# Reading a nanobody interface with a DUF1878 protein, mutation by mutation

The target was a DUF1878 domain-containing protein from Bacillaceae.

Target sequence: METIEERVERLEFYNELTVKSIDLSAYPFYALIMENKLTEEEMQETEELCTRLAKKYEVMQEEGFVHYTALLIEFAGMLTPKLKPRQAIMALRDQDLFLPLMKKLYELSLTYE

Starting nanobody, numbered sequentially rather than by an antibody scheme: EVQLVESGGGLVQAGGSLRLFCAASGFTNHPYIDSWLRQAPGKRREWVALIDDEGYLHYADSVKDRFTISRDNAKNTVSLQMNSLKPEDTAIYFCARLQFIKTPRGRYLQLYWGQGTQVTVSS

Folding the sequences together gives this model.
């Protein structure tokens, strides 16, 4: 009968085989989640944050805003501390997730060059 | 060493006012944006207000027209004037500074936090 510890070891082994079997270069955000050991809840919270900010971005564009710095602050401030803000922006952008928002946040991250 | 220290929190009755302060010290000379966030018990942290290094101000809808963020560069402080307070404004309030750091090796964002100050609004 398999112990809990033996089950965890077996599942970790299967996960390693699975990761070796797929091309994660196409999924930099999922790679970032696994590298930084985010829980499913933390991933969902990140996606919810991006959904809210994407909606805010759309509204701000419709209202004629020209200054979007609040989006970067909110993203960086609400993002799980397990992820670095610029790294998360690049990973989401490169996986085509929330693309209009992530392009704007990336641009804002370079503003004071 | 870099430090953000909040003060001015306390207990206040609904409809009242309170002014929070954030003292910044030890920061290197890079562009930055100052902001306030808050976290109510059992809730996720939410953004409240910001002031960028050009003086642009922005507020969350829930506090618009009631809260005012300001900066005193001579004292290196950021303030949050909170008027017409409601019980739902009860939270720990955090000062945050996001720096835009450019070095010969690269660019990155560095977020700094204060310890937080409690604001309690009684009904």
């Amino acid at each position: 009968m398999e112990t809990i510890e033996e089950r965890v070891e077996r599942l970790e082994f299967y996960n390693e085989l699975t990761v070796k079997s797929i091309d994660l270069s196409a999924y930099p955000f999922y790679a970032l989640i696994m590298e930084n050991k985010l829980t499913e809840e933390e991933m969902q919270e990140t996606e919810e944050l991006c959904t809210r900010l994407a909606k805010k971005y759309e509204v701000m564009q419709e209202e004629g805003f020209v200054h979007y710095t609040a989006l970067l602050i909110e993203f960086a401030g609400m993002l799980t501390p397990k992820l670095k803000p610029r790294q998360a922006i690049m990973a989401l952008r490169d996986q085509d997730l929330f693309l209009p928002l992530m392009k704007k946040l990336y641009e804002l991250s370079l503003t004071y060059e | 060493e870099v430090q953000l220290v909040e003060s001015g929190g306390g207990l206040v009755q609904a409809g009242g006012s309170l002014r929070l302060f954030c003292a910044a010290s030890g920061f290197t000379n890079h562009p930055y944006i100052d902001s306030w966030l808050r976290q109510a018990p059992g809730k996720r942290r939410e953004w409240v207000a910001l002031i960028d290094d050009e003086g642009y101000l922005h507020y969350a809808d829930s506090v618009k027209d009631r809260f005012t963020i300001s900066r005193d560069n001579a004292k290196n402080t950021v303030s949050l004037q909170m008027n017409s307070l409601k019980p739902e404004d009860t939270a720990i309030y955090f000062c945050a500074r996001l720096q835009f750091i450019k070095t010969p090796r690269g660019r990155y964002l560095q977020l700094y936090w204060g310890q937080g100050t409690q604001v309690t609004v009684s009904s």

All structures and effects described here were predicted by computer models, and none was tested in an experiment.

## Step 1. Phenylalanine 100 to methionine

Mutating the binder's phenylalanine 100 to methionine was predicted to diminish binding. In CDR3, Phe100 had rested against the target's Leu72, Ser109 and Tyr112, whereas the methionine variant could not be placed reliably. A flexible chain was probably a poor substitute for a broad, flat ring. The starting design remained the incumbent.

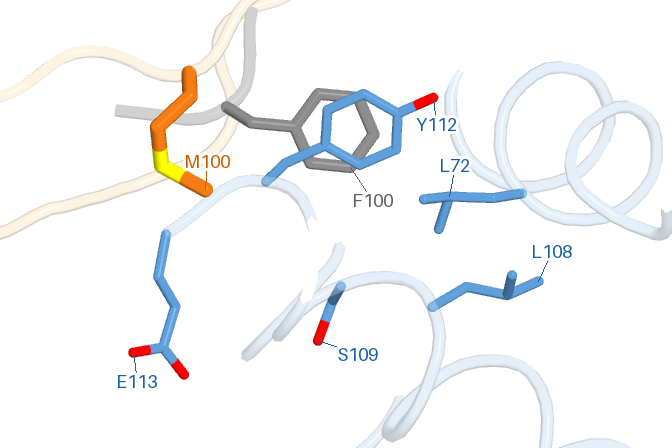
Phenylalanine 100 to methionine, with the old side chain gray, the new one orange, and target residues including Leu72, Ser109 and Tyr112 blue. Dashes in these pictures mark polar contacts in a single prediction; the text goes by what most predictions agree on, which may be fewer bonds.

## Step 2. Serine 35 to glycine

The predicted effect of serine 35 to glycine, in CDR1, was negative. Ser35 had only grazed the target's Ile73, and the variant's binding geometry was uncertain. So light a contact explained little, although glycine may have loosened the binder's own backbone. Serine stayed.

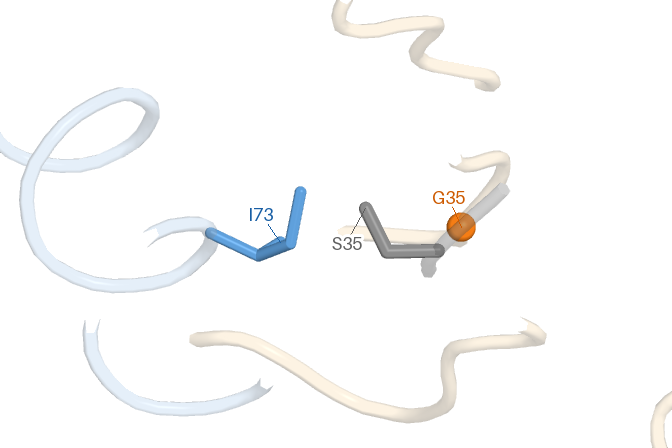
Serine 35 to glycine, beside target Ile73.

## Step 3. Leucine 111 to methionine

Leucine 111 to methionine, in CDR3, was predicted to stabilize the complex. Both side chains lay against the target's Ala76, but in the variant the binder's framework residue Arg45 gained a hydrogen bond to the backbone of target Gly77. Unbranched yet still nonpolar, methionine may have let the surfaces settle together more comfortably. This variant became the incumbent.

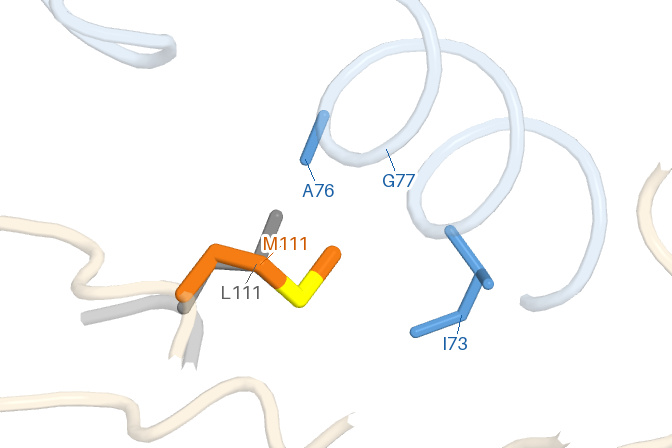
Leucine 111 to methionine, with target Ile73, Ala76 and Gly77.

## Step 4. Serine 35 to lysine

With serine 35 to lysine, predicted binding was sharply reduced. Serine had sat just within reach of target Ile73, and no dependable arrangement emerged for lysine. A long, charged side chain plausibly found neither room nor water beside that hydrophobic residue. Serine, now favored over both a smaller and a larger replacement, was retained.

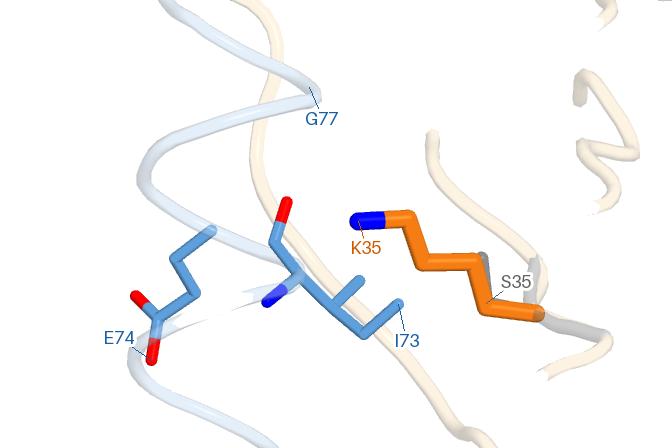
Serine 35 to lysine, overlaid on the earlier design's pose near target Ile73, Glu74 and Gly77.

## Step 5. Tyrosine 56 to arginine

Tyrosine 56 to arginine, in CDR2, left predicted binding essentially unchanged. Arginine leaned on target His67 as tyrosine had, suggesting that either flat group could serve. Elsewhere, a hydrogen bond to target Tyr112 passed from the binder's Asp52 to Asp53. The binder's Arg45 lost its bond to target Gly77, and its Trp47 lost contact with target Ile73. The mutation was not adopted.

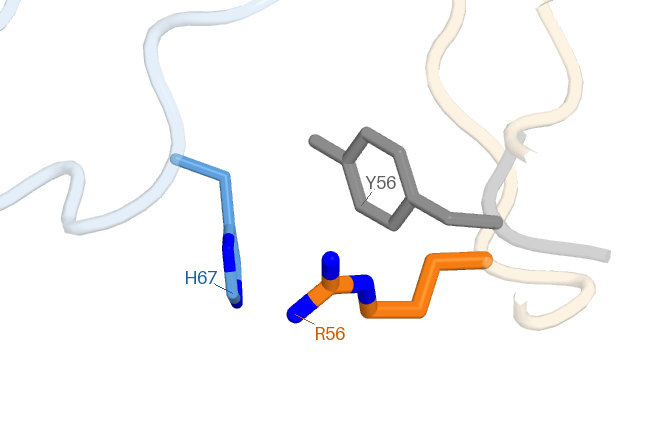
Tyrosine 56 to arginine, next to target His67.

## Step 6. Isoleucine 33 to valine and phenylalanine 100 to arginine

A variant combining isoleucine 33 to valine with phenylalanine 100 to arginine was predicted to bind worse. In CDR1, Ile33 had reached target Thr69, Ile73 and Tyr112, while the shorter valine kept only Ile73. Arg100 left the phenylalanine's site for target Thr111 and Glu113, hydrogen bonding to the threonine.

The binder's Met111 gained contact with target Ile73, but its Leu50 parted from target Thr69. Target Tyr112 also lost its packing with binder Pro31 and its hydrogen bond with binder Asp52. Thinner nonpolar packing was a likely cause, though the two mutations' shares could not be separated. Neither was kept.

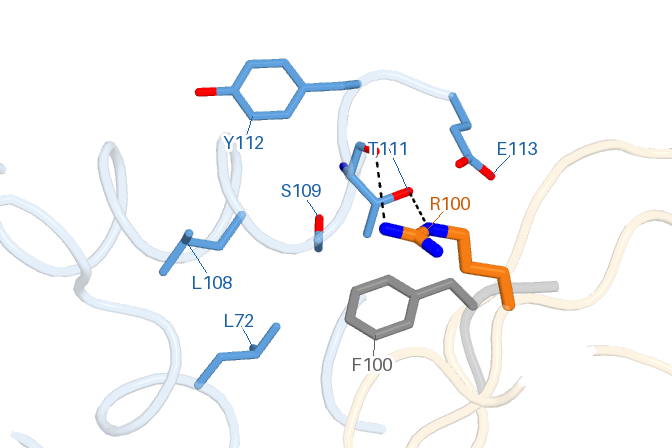
Phenylalanine 100 to arginine, among target Leu72, Ser109, Thr111, Tyr112 and Glu113.

## Step 7. Histidine 58 to aspartate

Histidine 58 to aspartate, in CDR2, was predicted to boost binding greatly. Histidine had pressed against target Phe65 and Ala70, whereas aspartate merely brushed Ala70 and acquired no new partner. The contacts therefore did not explain the gain. Relief of an awkward fit or a more suitable charge were possibilities. The new incumbent carried both Asp58 and Met111.

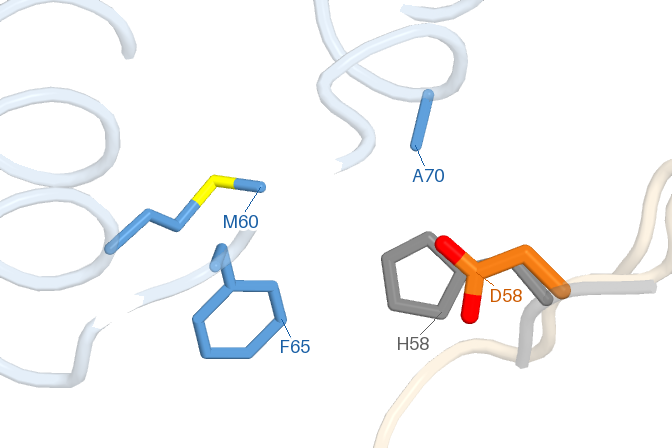
Histidine 58 to aspartate, with target Met60, Phe65 and Ala70.

## Step 8. Methionine 111 to glutamine

Changing methionine 111 to glutamine was predicted to destabilize the complex. Packing against target Ala76 gave way to a hydrogen bond with its backbone, and binder Trp47 lost touch with target Ile73. An amide must give up bonds to water on entering an interface, so the new bond may not have repaid the lost nonpolar contact. The incumbent kept methionine.

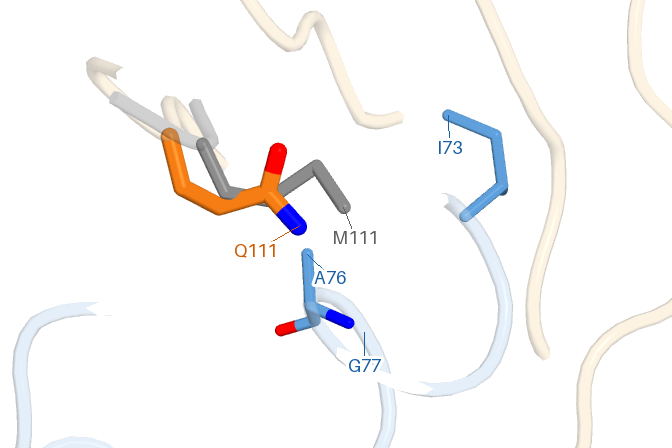
Methionine 111 to glutamine, near target Ile73, Ala76 and Gly77.

## Step 9. Phenylalanine 100 to methionine

Phenylalanine 100 to methionine, now made alongside Asp58 and Met111, had a negative predicted effect. This time methionine could be placed, but it lay against target Glu113 instead of Leu72, Ser109 and Tyr112. The binder's Asp52 also stopped packing against target Tyr112. This supported the inference that methionine could not fill the ring's site, and Phe100 remained.

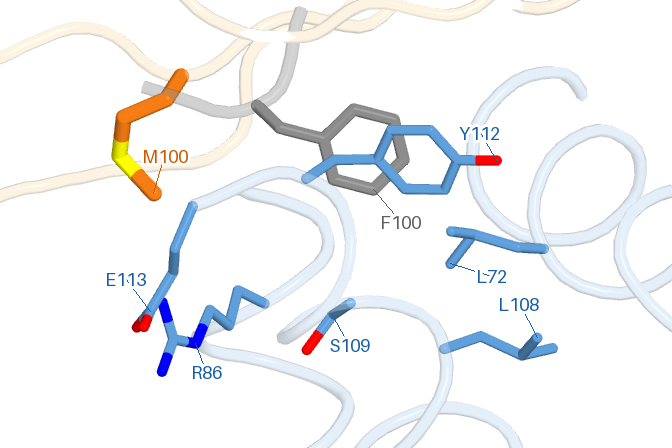
Phenylalanine 100 to methionine, with target Leu72, Ser109, Tyr112 and Glu113.

## Step 10. Proline 31 to alanine

Proline 31 to alanine, in CDR1, was predicted to diminish binding severely. Proline had nestled against target Tyr112, while the alanine variant yielded no trustworthy placement. Proline both stacks well on aromatic rings and stiffens a loop, and losing either property could have mattered. The mutation was discarded.

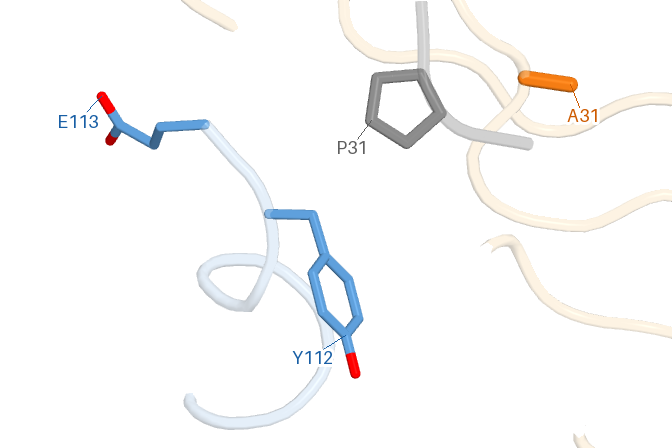
Proline 31 to alanine, beside target Tyr112 and Glu113.

## Step 11. Histidine 30 to asparagine

Predicted binding was about the same after mutating histidine 30 to asparagine. Neither residue made lasting contact with the target, which probably explained why this CDR1 position tolerated a change despite adjoining the sensitive Pro31. The incumbent retained histidine.

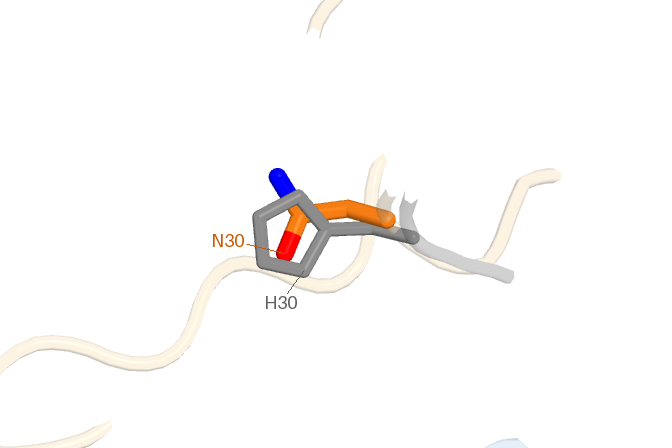
Histidine 30 to asparagine, with no target residue near enough to be drawn.

## Step 12. Isoleucine 33 to phenylalanine

The isoleucine 33 to phenylalanine variant was predicted to bind far worse. The ring kept isoleucine's contacts with target Ile73 and Tyr112 and added Thr69, but the framework contacts shifted. Binder Trp47 left target Ala70 and Ile73 for Met78. Binder Arg44 moved from target Arg52 to Glu45 and formed a salt bridge with target Glu48.

The bulky ring seemed to have pushed the binder out of register, at a cost that even a new salt bridge did not cover. Isoleucine stayed.

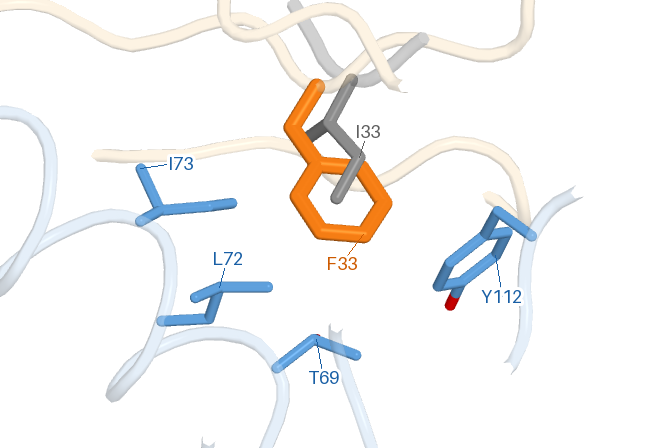
Isoleucine 33 to phenylalanine, among target Thr69, Leu72, Ile73 and Tyr112.

## Step 13. Leucine 98 to glutamate and phenylalanine 100 to tryptophan

Together, leucine 98 to glutamate and phenylalanine 100 to tryptophan were predicted to destabilize the complex strongly. In CDR3, Leu98 had covered target Leu72, Ile73 and Ala76, adjoining the site of binder Phe100. Neither replacement could be positioned with confidence. A charge on this hydrophobic patch, an oversized ring, or both may have been responsible. The incumbent stood.

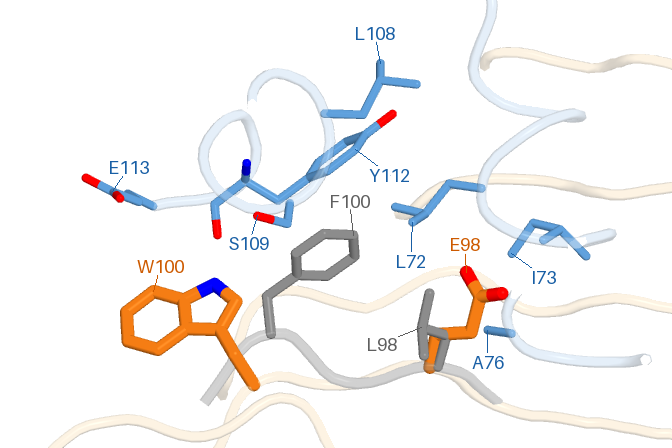
Leucine 98 to glutamate and phenylalanine 100 to tryptophan, overlaid on the earlier design's pose with target Leu72, Ile73, Ala76, Ser109 and Tyr112.

## Step 14. Phenylalanine 100 to tyrosine

Phenylalanine 100 to tyrosine reduced predicted binding. Like methionine, tyrosine met target Glu113 rather than Leu72, Ser109 and Tyr112. Nearby in CDR3, Tyr108 gained contact with target Lys84 and Gln87, while binder Arg107 lost its packing with target Leu110 and Glu113, and binder Leu109 left target Pro85. Apparently even an added hydroxyl did not suit the site, and phenylalanine was kept.

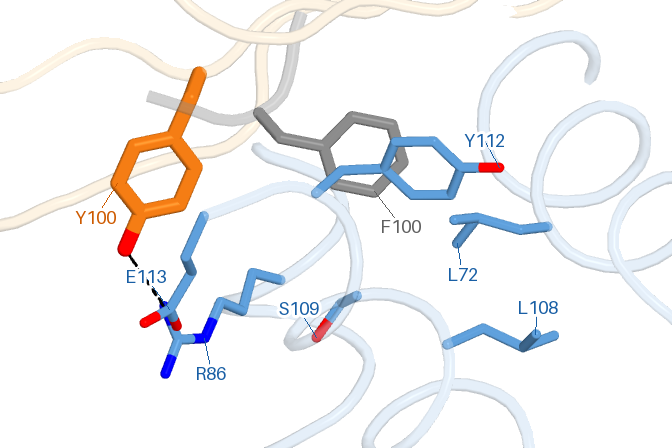
Phenylalanine 100 to tyrosine, near target Leu72, Ser109, Tyr112 and Glu113.

## Step 15. Glycine 106 to glutamate and leucine 109 to methionine

With glycine 106 to glutamate and leucine 109 to methionine, both in CDR3, predicted binding was improved. Position 106 had no persistent target partner before or after. Met109 touched target Leu72, Pro85, Arg86 and Ser109 just as leucine had, and binder Arg107 lost contact with target Leu110.

These contacts did not account for the improvement. Methionine may have fitted more closely, or replacing glycine may have steadied the loop, but neither mutation was tried alone. Both entered the incumbent.

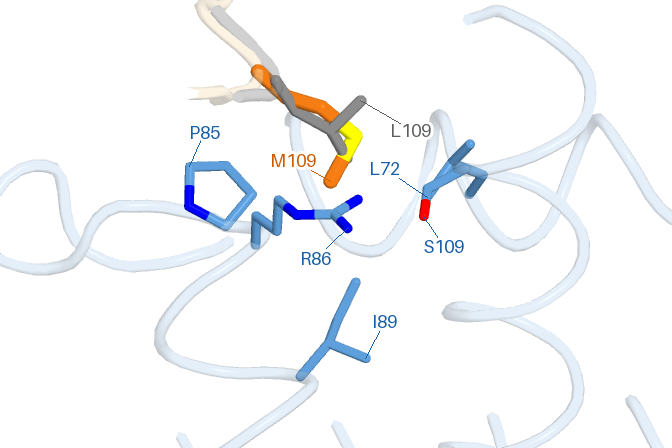
Leucine 109 to methionine, with target Leu72, Pro85, Arg86, Ile89 and Ser109.

## Step 16. Aspartate 53 to tyrosine

The predicted effect of aspartate 53 to tyrosine, in CDR2, was roughly neutral. Aspartate had only skimmed target Tyr112, whereas the new ring lay against it. The added packing brought no evident benefit, and the incumbent kept aspartate.

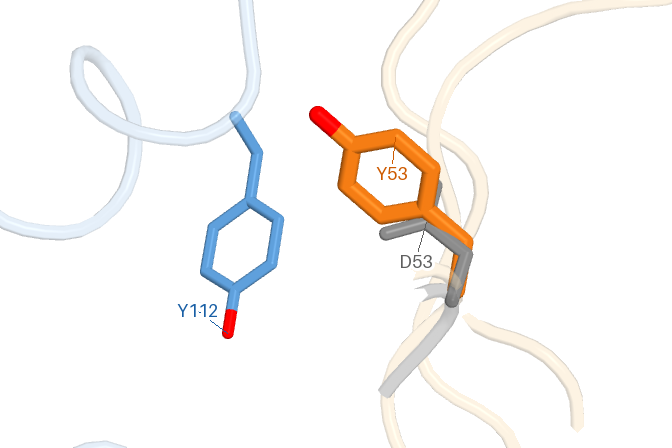
Aspartate 53 to tyrosine, beside target Tyr112.

## The resulting design and what the target favored

The best design of the series carried histidine 58 to aspartate, glycine 106 to glutamate, leucine 109 to methionine and leucine 111 to methionine. It was predicted to bind far better than the start, and its interface was modelled with confidence.

Final sequence: EVQLVESGGGLVQAGGSLRLFCAASGFTNHPYIDSWLRQAPGKRREWVALIDDEGYLDYADSVKDRFTISRDNAKNTVSLQMNSLKPEDTAIYFCARLQFIKTPRERYMQMYWGQGTQVTVSS

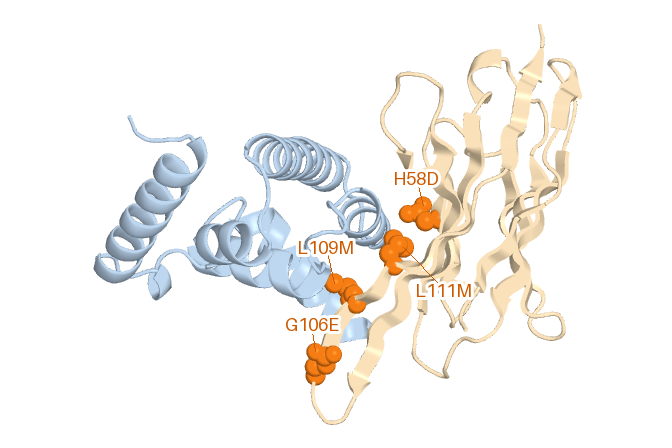
The whole final complex, with the target pale blue, the binder pale orange, and side chains that differ from the start as orange spheres.

The predictions favored closely fitted, nonpolar coverage of the target's helical surface around Leu72, Ile73, Ala76 and Tyr112. On the binder, this meant proline at 31, a medium-sized aliphatic residue such as isoleucine at 33, phenylalanine at 100 and flexible methionine at 111. Leu98, Met109 and the noncontacting Glu106 were supported only by paired mutations. At the margins of contact, aspartate was strongly preferred to histidine at 58, and serine was the best choice tried at 35.

Around this core, binder Trp47 and Leu50 covered target Ala70 and its neighbors. Hydrogen bonds joined binder Asp52 to target Tyr112 and binder Arg45 to the backbone of target Gly77, and a salt bridge joined binder Arg107 to target Glu113, although none of these positions was varied. Binder positions 30, 53 and 56 tolerated the replacements tried.

The predictions argued against extra bulk at binder position 33, glycine or lysine at 35, a polar amide at 111, and every replacement tried for Pro31 or Phe100, even when a variant offered a new hydrogen bond or salt bridge.